Target, acyl carrier protein from Eisenbacteria bacterium: MDDVLTQQVFSALAKVKPGVGEGLTAERTLESLGLDSLDTITLLFELEDQVGVSIPDEEARSARTVGDVIECIRRLKRVVAAGP

Starting nanobody, numbered sequentially along the chain: QVQLQESGGGLVQPGGSLRLSCAASGSISRINRMGWYRQAPGKQREQVATIRDSGITLYADSVKGRFTISRDNAKNTVYLQMNSLKPEDTAVYYCNAWAGGEYGVIPTSWGQGTQVTVSS

Here is the predicted structure of the unmutated complex.
Amino acid sequence: MDDVLTQQVFSALAKVKPGVGEGLTAERTLESLGLDSLDTITLLFELEDQVGVSIPDEEARSARTVGDVIECIRRLKRVVAAGP
Amino acid sequence: QVQLQESGGGLVQPGGSLRLSCAASGSISRINRMGWYRQAPGKQREQVATIRDSGITLYADSVKGRFTISRDNAKNTVYLQMNSLKPEDTAVYYCNAWAGGEYGVIPTSWGQGTQVTVSS
Repeated sequence: MDDVLTQQVFSALAKVKPGVGEGLTAERTLESLGLDSLDTITLLFELEDQVGVSIPDEEARSARTVGDVIECIRRLKRVVAAGP
Repeated sequence: QVQLQESGGGLVQPGGSLRLSCAASGSISRINRMGWYRQAPGKQREQVATIRDSGITLYADSVKGRFTISRDNAKNTVYLQMNSLKPEDTAVYYCNAWAGGEYGVIPTSWGQGTQVTVSS
């Protein structure tokens, strides 16, 4: 198992789109996962609830792969952990 | 620090309506997400409705078509219009806000909540 954050992102994806979890890797594009606009909105909120940080809309729109999402959240959690 | 004050709860008959309000005050810098959650006795807190500063909303399946979330950015206030209330909607309703610093927005603490009771 990779790190906890990677598992959280994979879990959120599987919850939003059951069945997508098989073969899920950081290299997969979000487009290739077959998420519609409601699925994408649901994923954003689910990720925030699971990981405990809010993802700015601009960063959410710029993520293209699952790995982009993981790294975006990793950066955000590092900032939160370093402060207040 | 952001402080949240919920209001608008009460006792209502099934089929009735209530409108909840949640006002954010204090050191209100960047609030990009506000939402309503609820918790019935002995159950886990669950998401009810959430709205981003962009206007994007998400509703729990159990309340879609019955509840409407809205936000007044000038007042830093979020509202939850609850129609066609059912006994299953009975819970303490909490709001939260996601506010924070330059690189990330984290959720604030929870408020005291407002009781909604739907009883025949």

All structures and outcomes here are computed rather than measured, and may not reflect real binding.

## Variant 1: T50L and Y103Q

Binder T50, in CDR2, rests against target F45, and Y103, in CDR3, against target V79. Judged against the starting design, the pair confers improved predicted binding and gives the new working design.

L50 still meets F45, plausibly a better partner for leucine than for polar threonine, while Q103 reaches target G83 and P84. Binder Y37 and Q47 now engage target D49, and P107 meets target G52. Neither replacement can be credited alone.

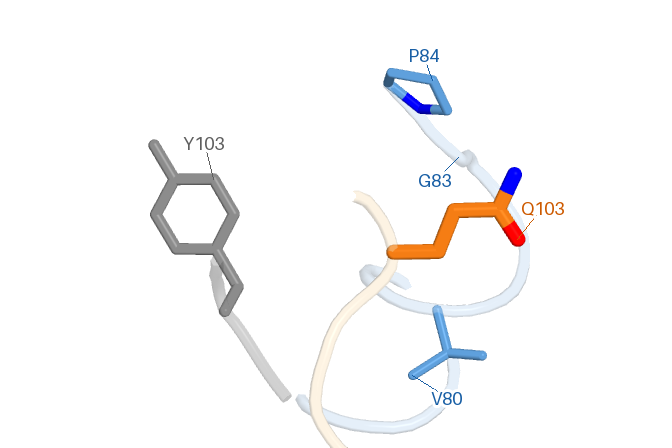
Y103Q near target V80, G83 and P84, with the old binder overlaid on the new pose (old side chain gray, new orange, target residues blue). These views use one predicted model apiece and draw its polar contacts as dashes; some don't hold up in repeat predictions, and the text doesn't count them.

## Variant 2: R52N and S54R

In CDR2, R52 forms salt bridges with target E48 and D57, hydrogen-bonds to the I55 backbone and lies against L44 and F45. Binder S54 grazes target D57. With both replacements in place, the binder is predicted to fall far short of the working design, and they are dropped.

No reliable pose emerges. Asparagine lacks arginine's charge and reach, a likely cause, though the bulky R54 may contribute.

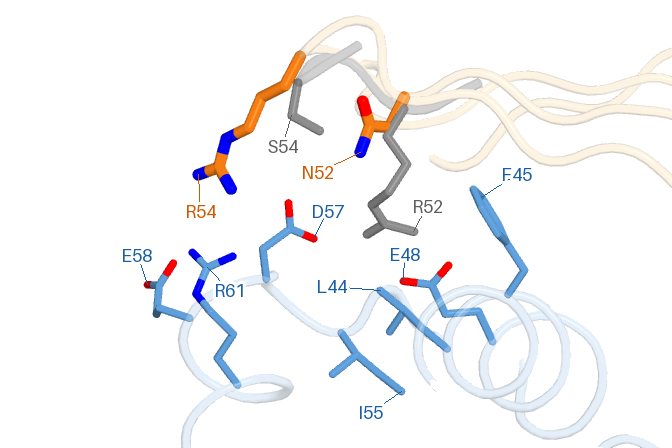
R52N and S54R overlaid on the earlier pose, near target L44, F45, E48, I55, D57, E58 and R61.

## Variant 3: L50R

Binder L50 sits against target F45. With the working design as the baseline, L50R sharply lowers predicted affinity, so leucine stays.

The binder has no convincing placement. A long, charged side chain probably fits poorly on this hydrophobic patch, even with acidic residues nearby.

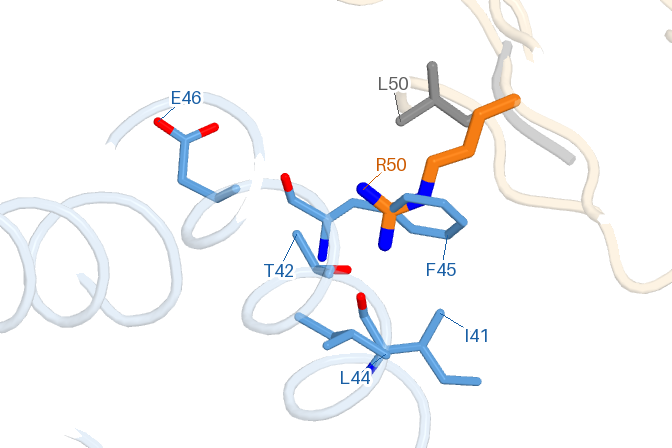
L50R overlaid on the earlier pose, near target I41, T42, L44, F45 and E46.

## Variant 4: L58Q

L58, in CDR2, covers target I41, T42 and F45. Judged against the working design, L58Q weakens modelled binding and is set aside.

Q58 hydrogen-bonds to T42 and keeps F45, but leaves I41. Binder R33 loses its hydrogen bond to the F45 backbone, and Y37 its packing on target D49. The new polar bond apparently does not repay the lost hydrophobic cover.

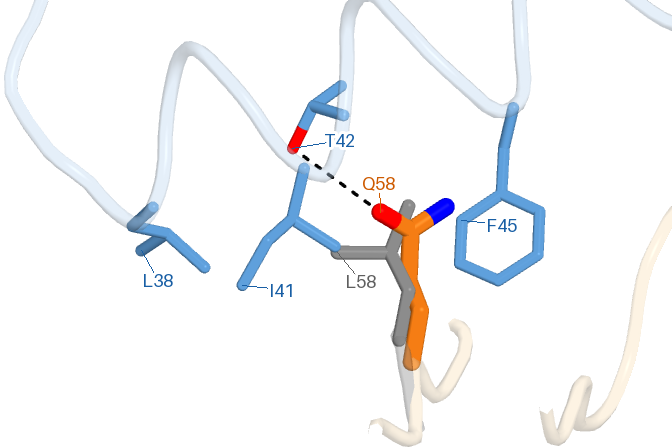
L58Q beside target L38, I41, T42 and F45.

## Variant 5: Q103P and I106A

In CDR3, Q103 touches target G83 and P84, and I106 touches target V80. With these replacements in place, the binder roughly matches the working design in prediction, and neither is kept.

P103 meets V79 and G83, while A106 has no lasting contact. Binder V105 lets go of target S54, and R30 gains a salt bridge to target E58. Gains and losses may cancel.

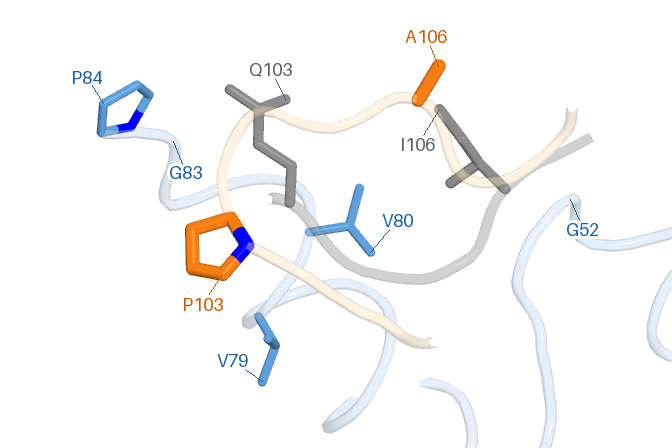
Q103P and I106A with target G52, V79, V80, G83 and P84.

## Variant 6: W98F

W98, in CDR3, lies across target E48, D49, G52, V53 and S54. With the working design as the baseline, W98F raises predicted affinity and is carried forward.

F98 keeps E48, V53 and S54 but gives up D49 and G52. Added contact cannot explain the gain; the smaller ring may simply sit more easily where the target's helix turns into a loop.

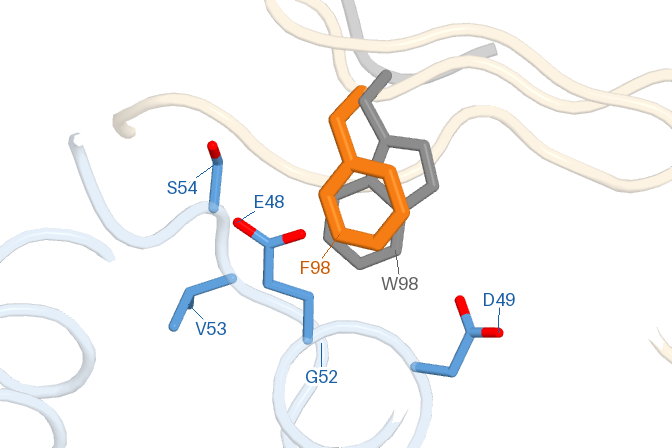
W98F against target E48, D49, G52, V53 and S54.

## Variant 7: G100L and T108Y

Neither G100 nor T108, both in CDR3, holds a steady contact with the target. Judged against the working design, the pair confers diminished predicted binding and is not adopted.

L100 reaches target P56 and Y108 reaches target G52. However, binder Q103 leaves G83, P107 leaves G52, and V105 loses its backbone hydrogen bond to target S54. The loop seems displaced, by either replacement or both.

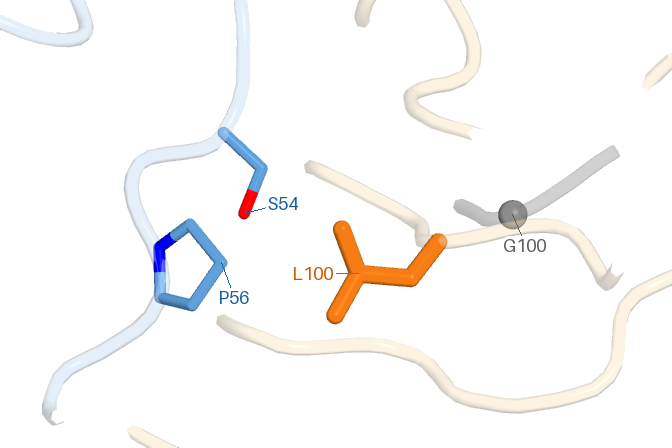
G100L near target S54 and P56.

## Variant 8: G101V

G101, in CDR3, makes no persistent contact with the target. With G101V in place, the binder is expected to perform about as well as the working design, which stays unchanged.

V101 finds no steady partner either, consistent with the neutral result.

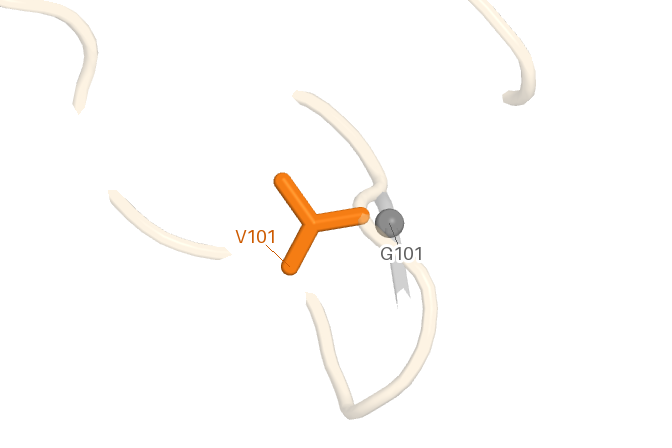
G101V, with no target residue close enough to draw.

## Variant 9: L50F and L58I

Binder L50 and L58 share target F45, and L58 also touches T42. With the working design as the baseline, the pair greatly lowers predicted affinity and is discarded.

Those contacts survive and I58 adds target I41, so contacts alone do not explain the drop. A larger ring or a β-branched side chain may fit awkwardly around F45.

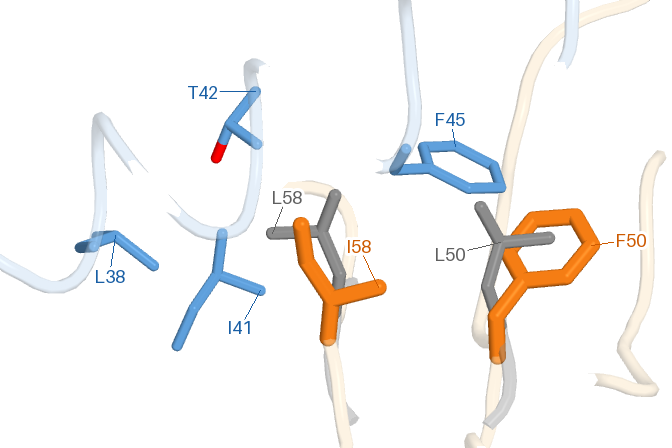
L50F and L58I beside target L38, I41, T42 and F45.

## Variant 10: G101V and T108Y

Binder G101 and T108 both lack stable target contacts. Judged against the working design, replacing them together improves modelled binding, and this variant becomes the working design.

V101 now nestles among the target's hydrophobic V53, L76, V79 and V80, and Y108 meets target G52. The backbone of binder A99 hydrogen-bonds to target S54, and that of G104 to target V80, while V105 and I106 release their former partners. Since G101V alone was neutral, Y108 may help reposition CDR3 so that the valine reaches this patch. T108Y is not tested alone.

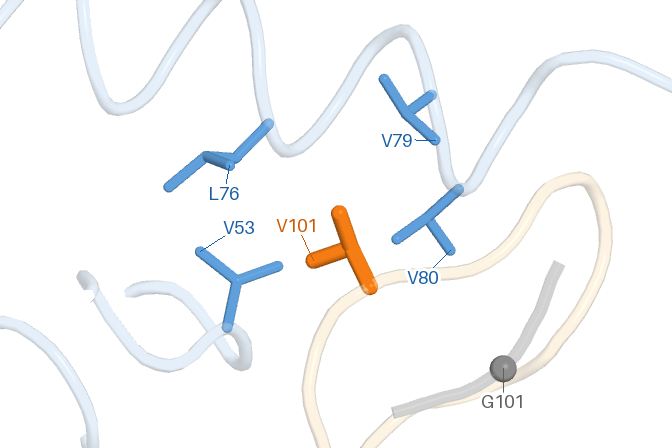
G101V with target V53, L76, V79 and V80, the old binder overlaid on the new pose.

## Variant 11: I51L and E102Y

I51, in CDR2, brushes target F45, and E102, in CDR3, brushes target V79 and V80. With both replaced, the binder is predicted to underperform the working design by a wide margin, so both revert.

L51 remains marginal and Y102 reaches target P84. Binder A99 loses its bond to target S54, and V101 loses target V53. A shifted CDR3 is a plausible cause, though either replacement could be responsible.

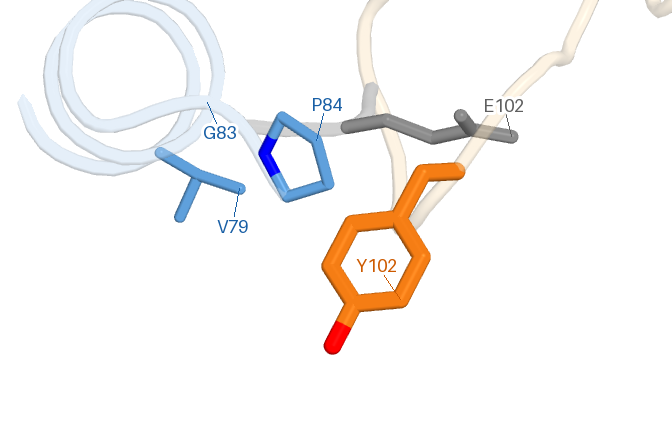
E102Y near target V79, G83 and P84.

## Variant 12: R33N and G104V

R33, in CDR1, forms salt bridges with target E48 and D49, leans on F45 and hydrogen-bonds to its backbone. Binder G104 makes backbone hydrogen bonds with target V80 and A82. With the working design as the baseline, the pair steeply lowers expected affinity and is rejected.

The prediction settles on no dependable pose. Asparagine cannot form those salt bridges, and valine may not tolerate glycine's backbone shape; either could suffice.

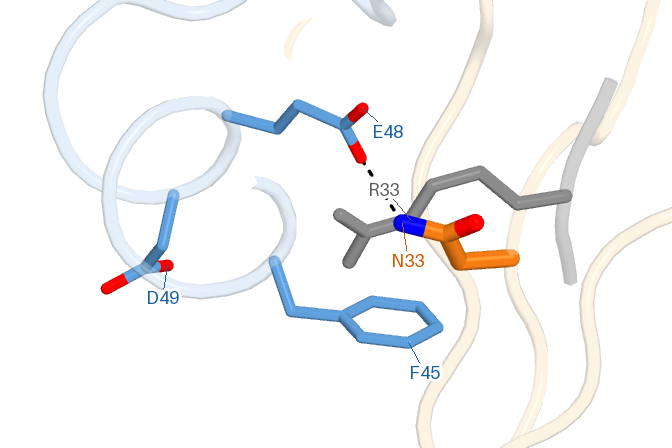
R33N near target F45, E48 and D49.

## Variant 13: G100L and E102R

Binder G100 only skims target S54, and E102 skims target V79 and V80. Judged against the working design, the pair confers much weaker predicted binding and is left behind.

L100 meets target P56, while R102 has no steady partner. Binder R30 and N32 gain polar links to target E58 and I55, but A99 loses its bond to S54, and V101 leaves target V53 and L76. CDR3 seems partly unseated.

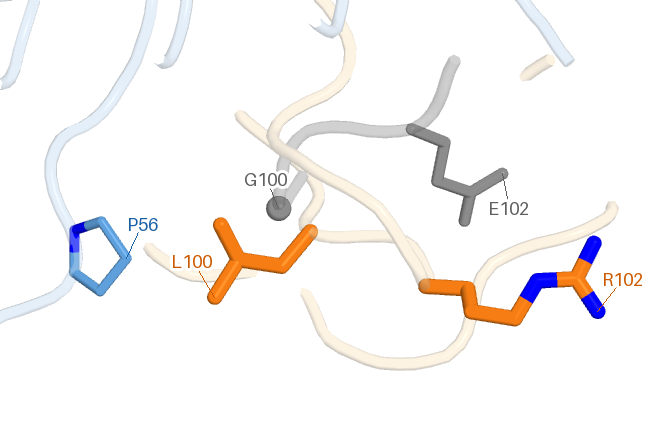
G100L and E102R with target P56, the old binder overlaid on the new pose.

## Variant 14: I51P and L58E

Binder I51 makes glancing contact with target F45, and L58 rests on T42 and F45. With these replacements in place, the binder is predicted to trail the working design badly, and neither is retained.

No trustworthy pose is found. Proline may distort the CDR2 strand, and glutamate would bring negative charge to a hydrophobic patch on an acidic target. Their effects cannot be separated.

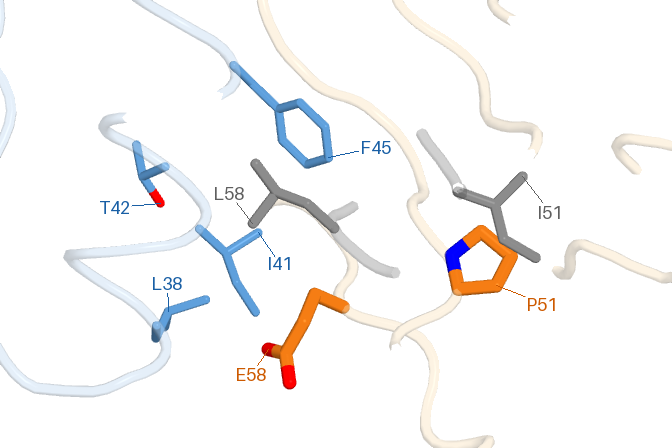
I51P and L58E with target L38, I41, T42 and F45.

## Variant 15: G100L

Binder G100 lightly touches target S54. With the working design as the baseline, G100L alone greatly lowers predicted affinity, so glycine stays.

As in variant 13, L100 meets target P56, A99 loses its bond to target S54, and V101 leaves V53 and L76. This replacement is therefore enough to produce those losses. Every variant containing it fares worse, suggesting that the loop needs glycine's small size or flexibility here.

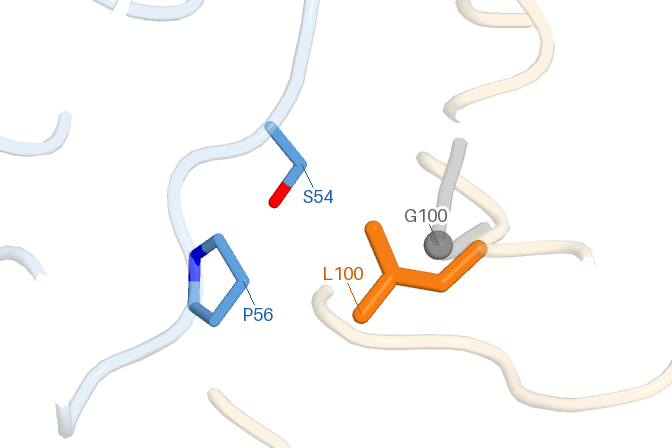
G100L beside target S54 and P56.

## Variant 16: T57K and V105I

T57, in CDR2, scarcely reaches target I41, and V105, in CDR3, scarcely reaches target V80. Judged against the working design, the pair leaves predicted binding about the same and is not taken up.

K57 and I105 remain just as peripheral, which probably explains the tolerance.

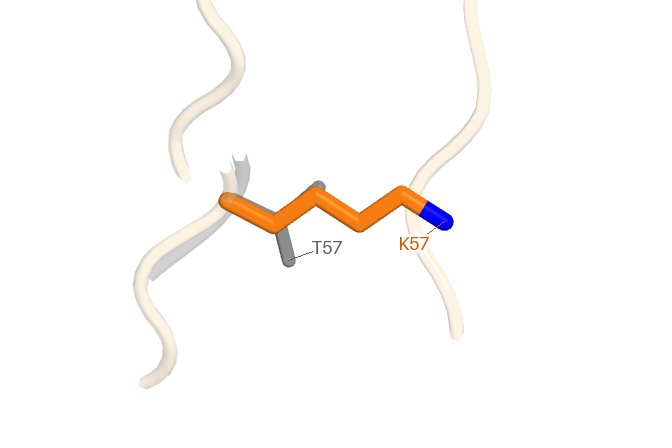
T57K, with no target residue near enough to draw.

## Final design

The best design is variant 10, carrying T50L, W98F, G101V, Y103Q and T108Y. It is predicted to bind far better than the starting design, with moderate confidence in the modelled interface.

Final sequence: QVQLQESGGGLVQPGGSLRLSCAASGSISRINRMGWYRQAPGKQREQVALIRDSGITLYADSVKGRFTISRDNAKNTVYLQMNSLKPEDTAVYYCNAFAGVEQGVIPYSWGQGTQVTVSS

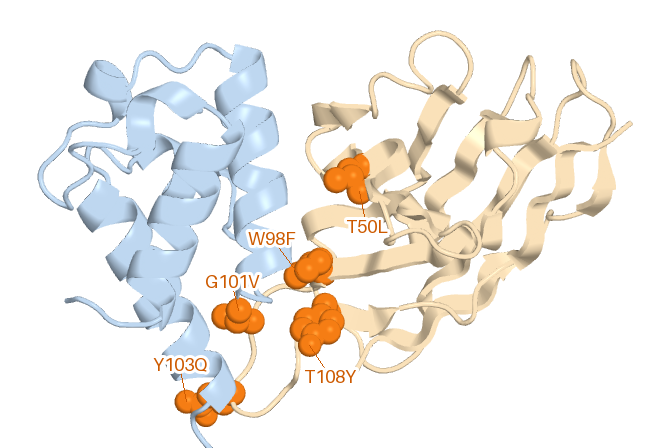
The final complex, target pale blue and binder pale orange, with side chains that differ from the start as orange spheres.

## What this target wants

The predictions favor hydrophobic cover of target I41, T42 and F45, supplied by binder L50, I56 and L58. Beside that patch, they favor long, positive side chains at binder 33 and 52, pairing with target E48, D49 and D57. Framework Y37 and Q47 add hydrogen bonds to D49.

In CDR3, they favor phenylalanine over tryptophan at 98, and valine at 101, together with Y108, to reach target V53, L76, V79 and V80. Glycines at 100 and 104 are best kept, as the loop's backbone hydrogen-bonds to target S54, V80 and A82.

The predictions argue against arginine at binder 50, glutamine at 58 and leucine at 100. Replacing R33, R52, I51 or E102 also looks risky, although each was changed only alongside another position. Added contacts tend not to help when they come at the cost of existing ones.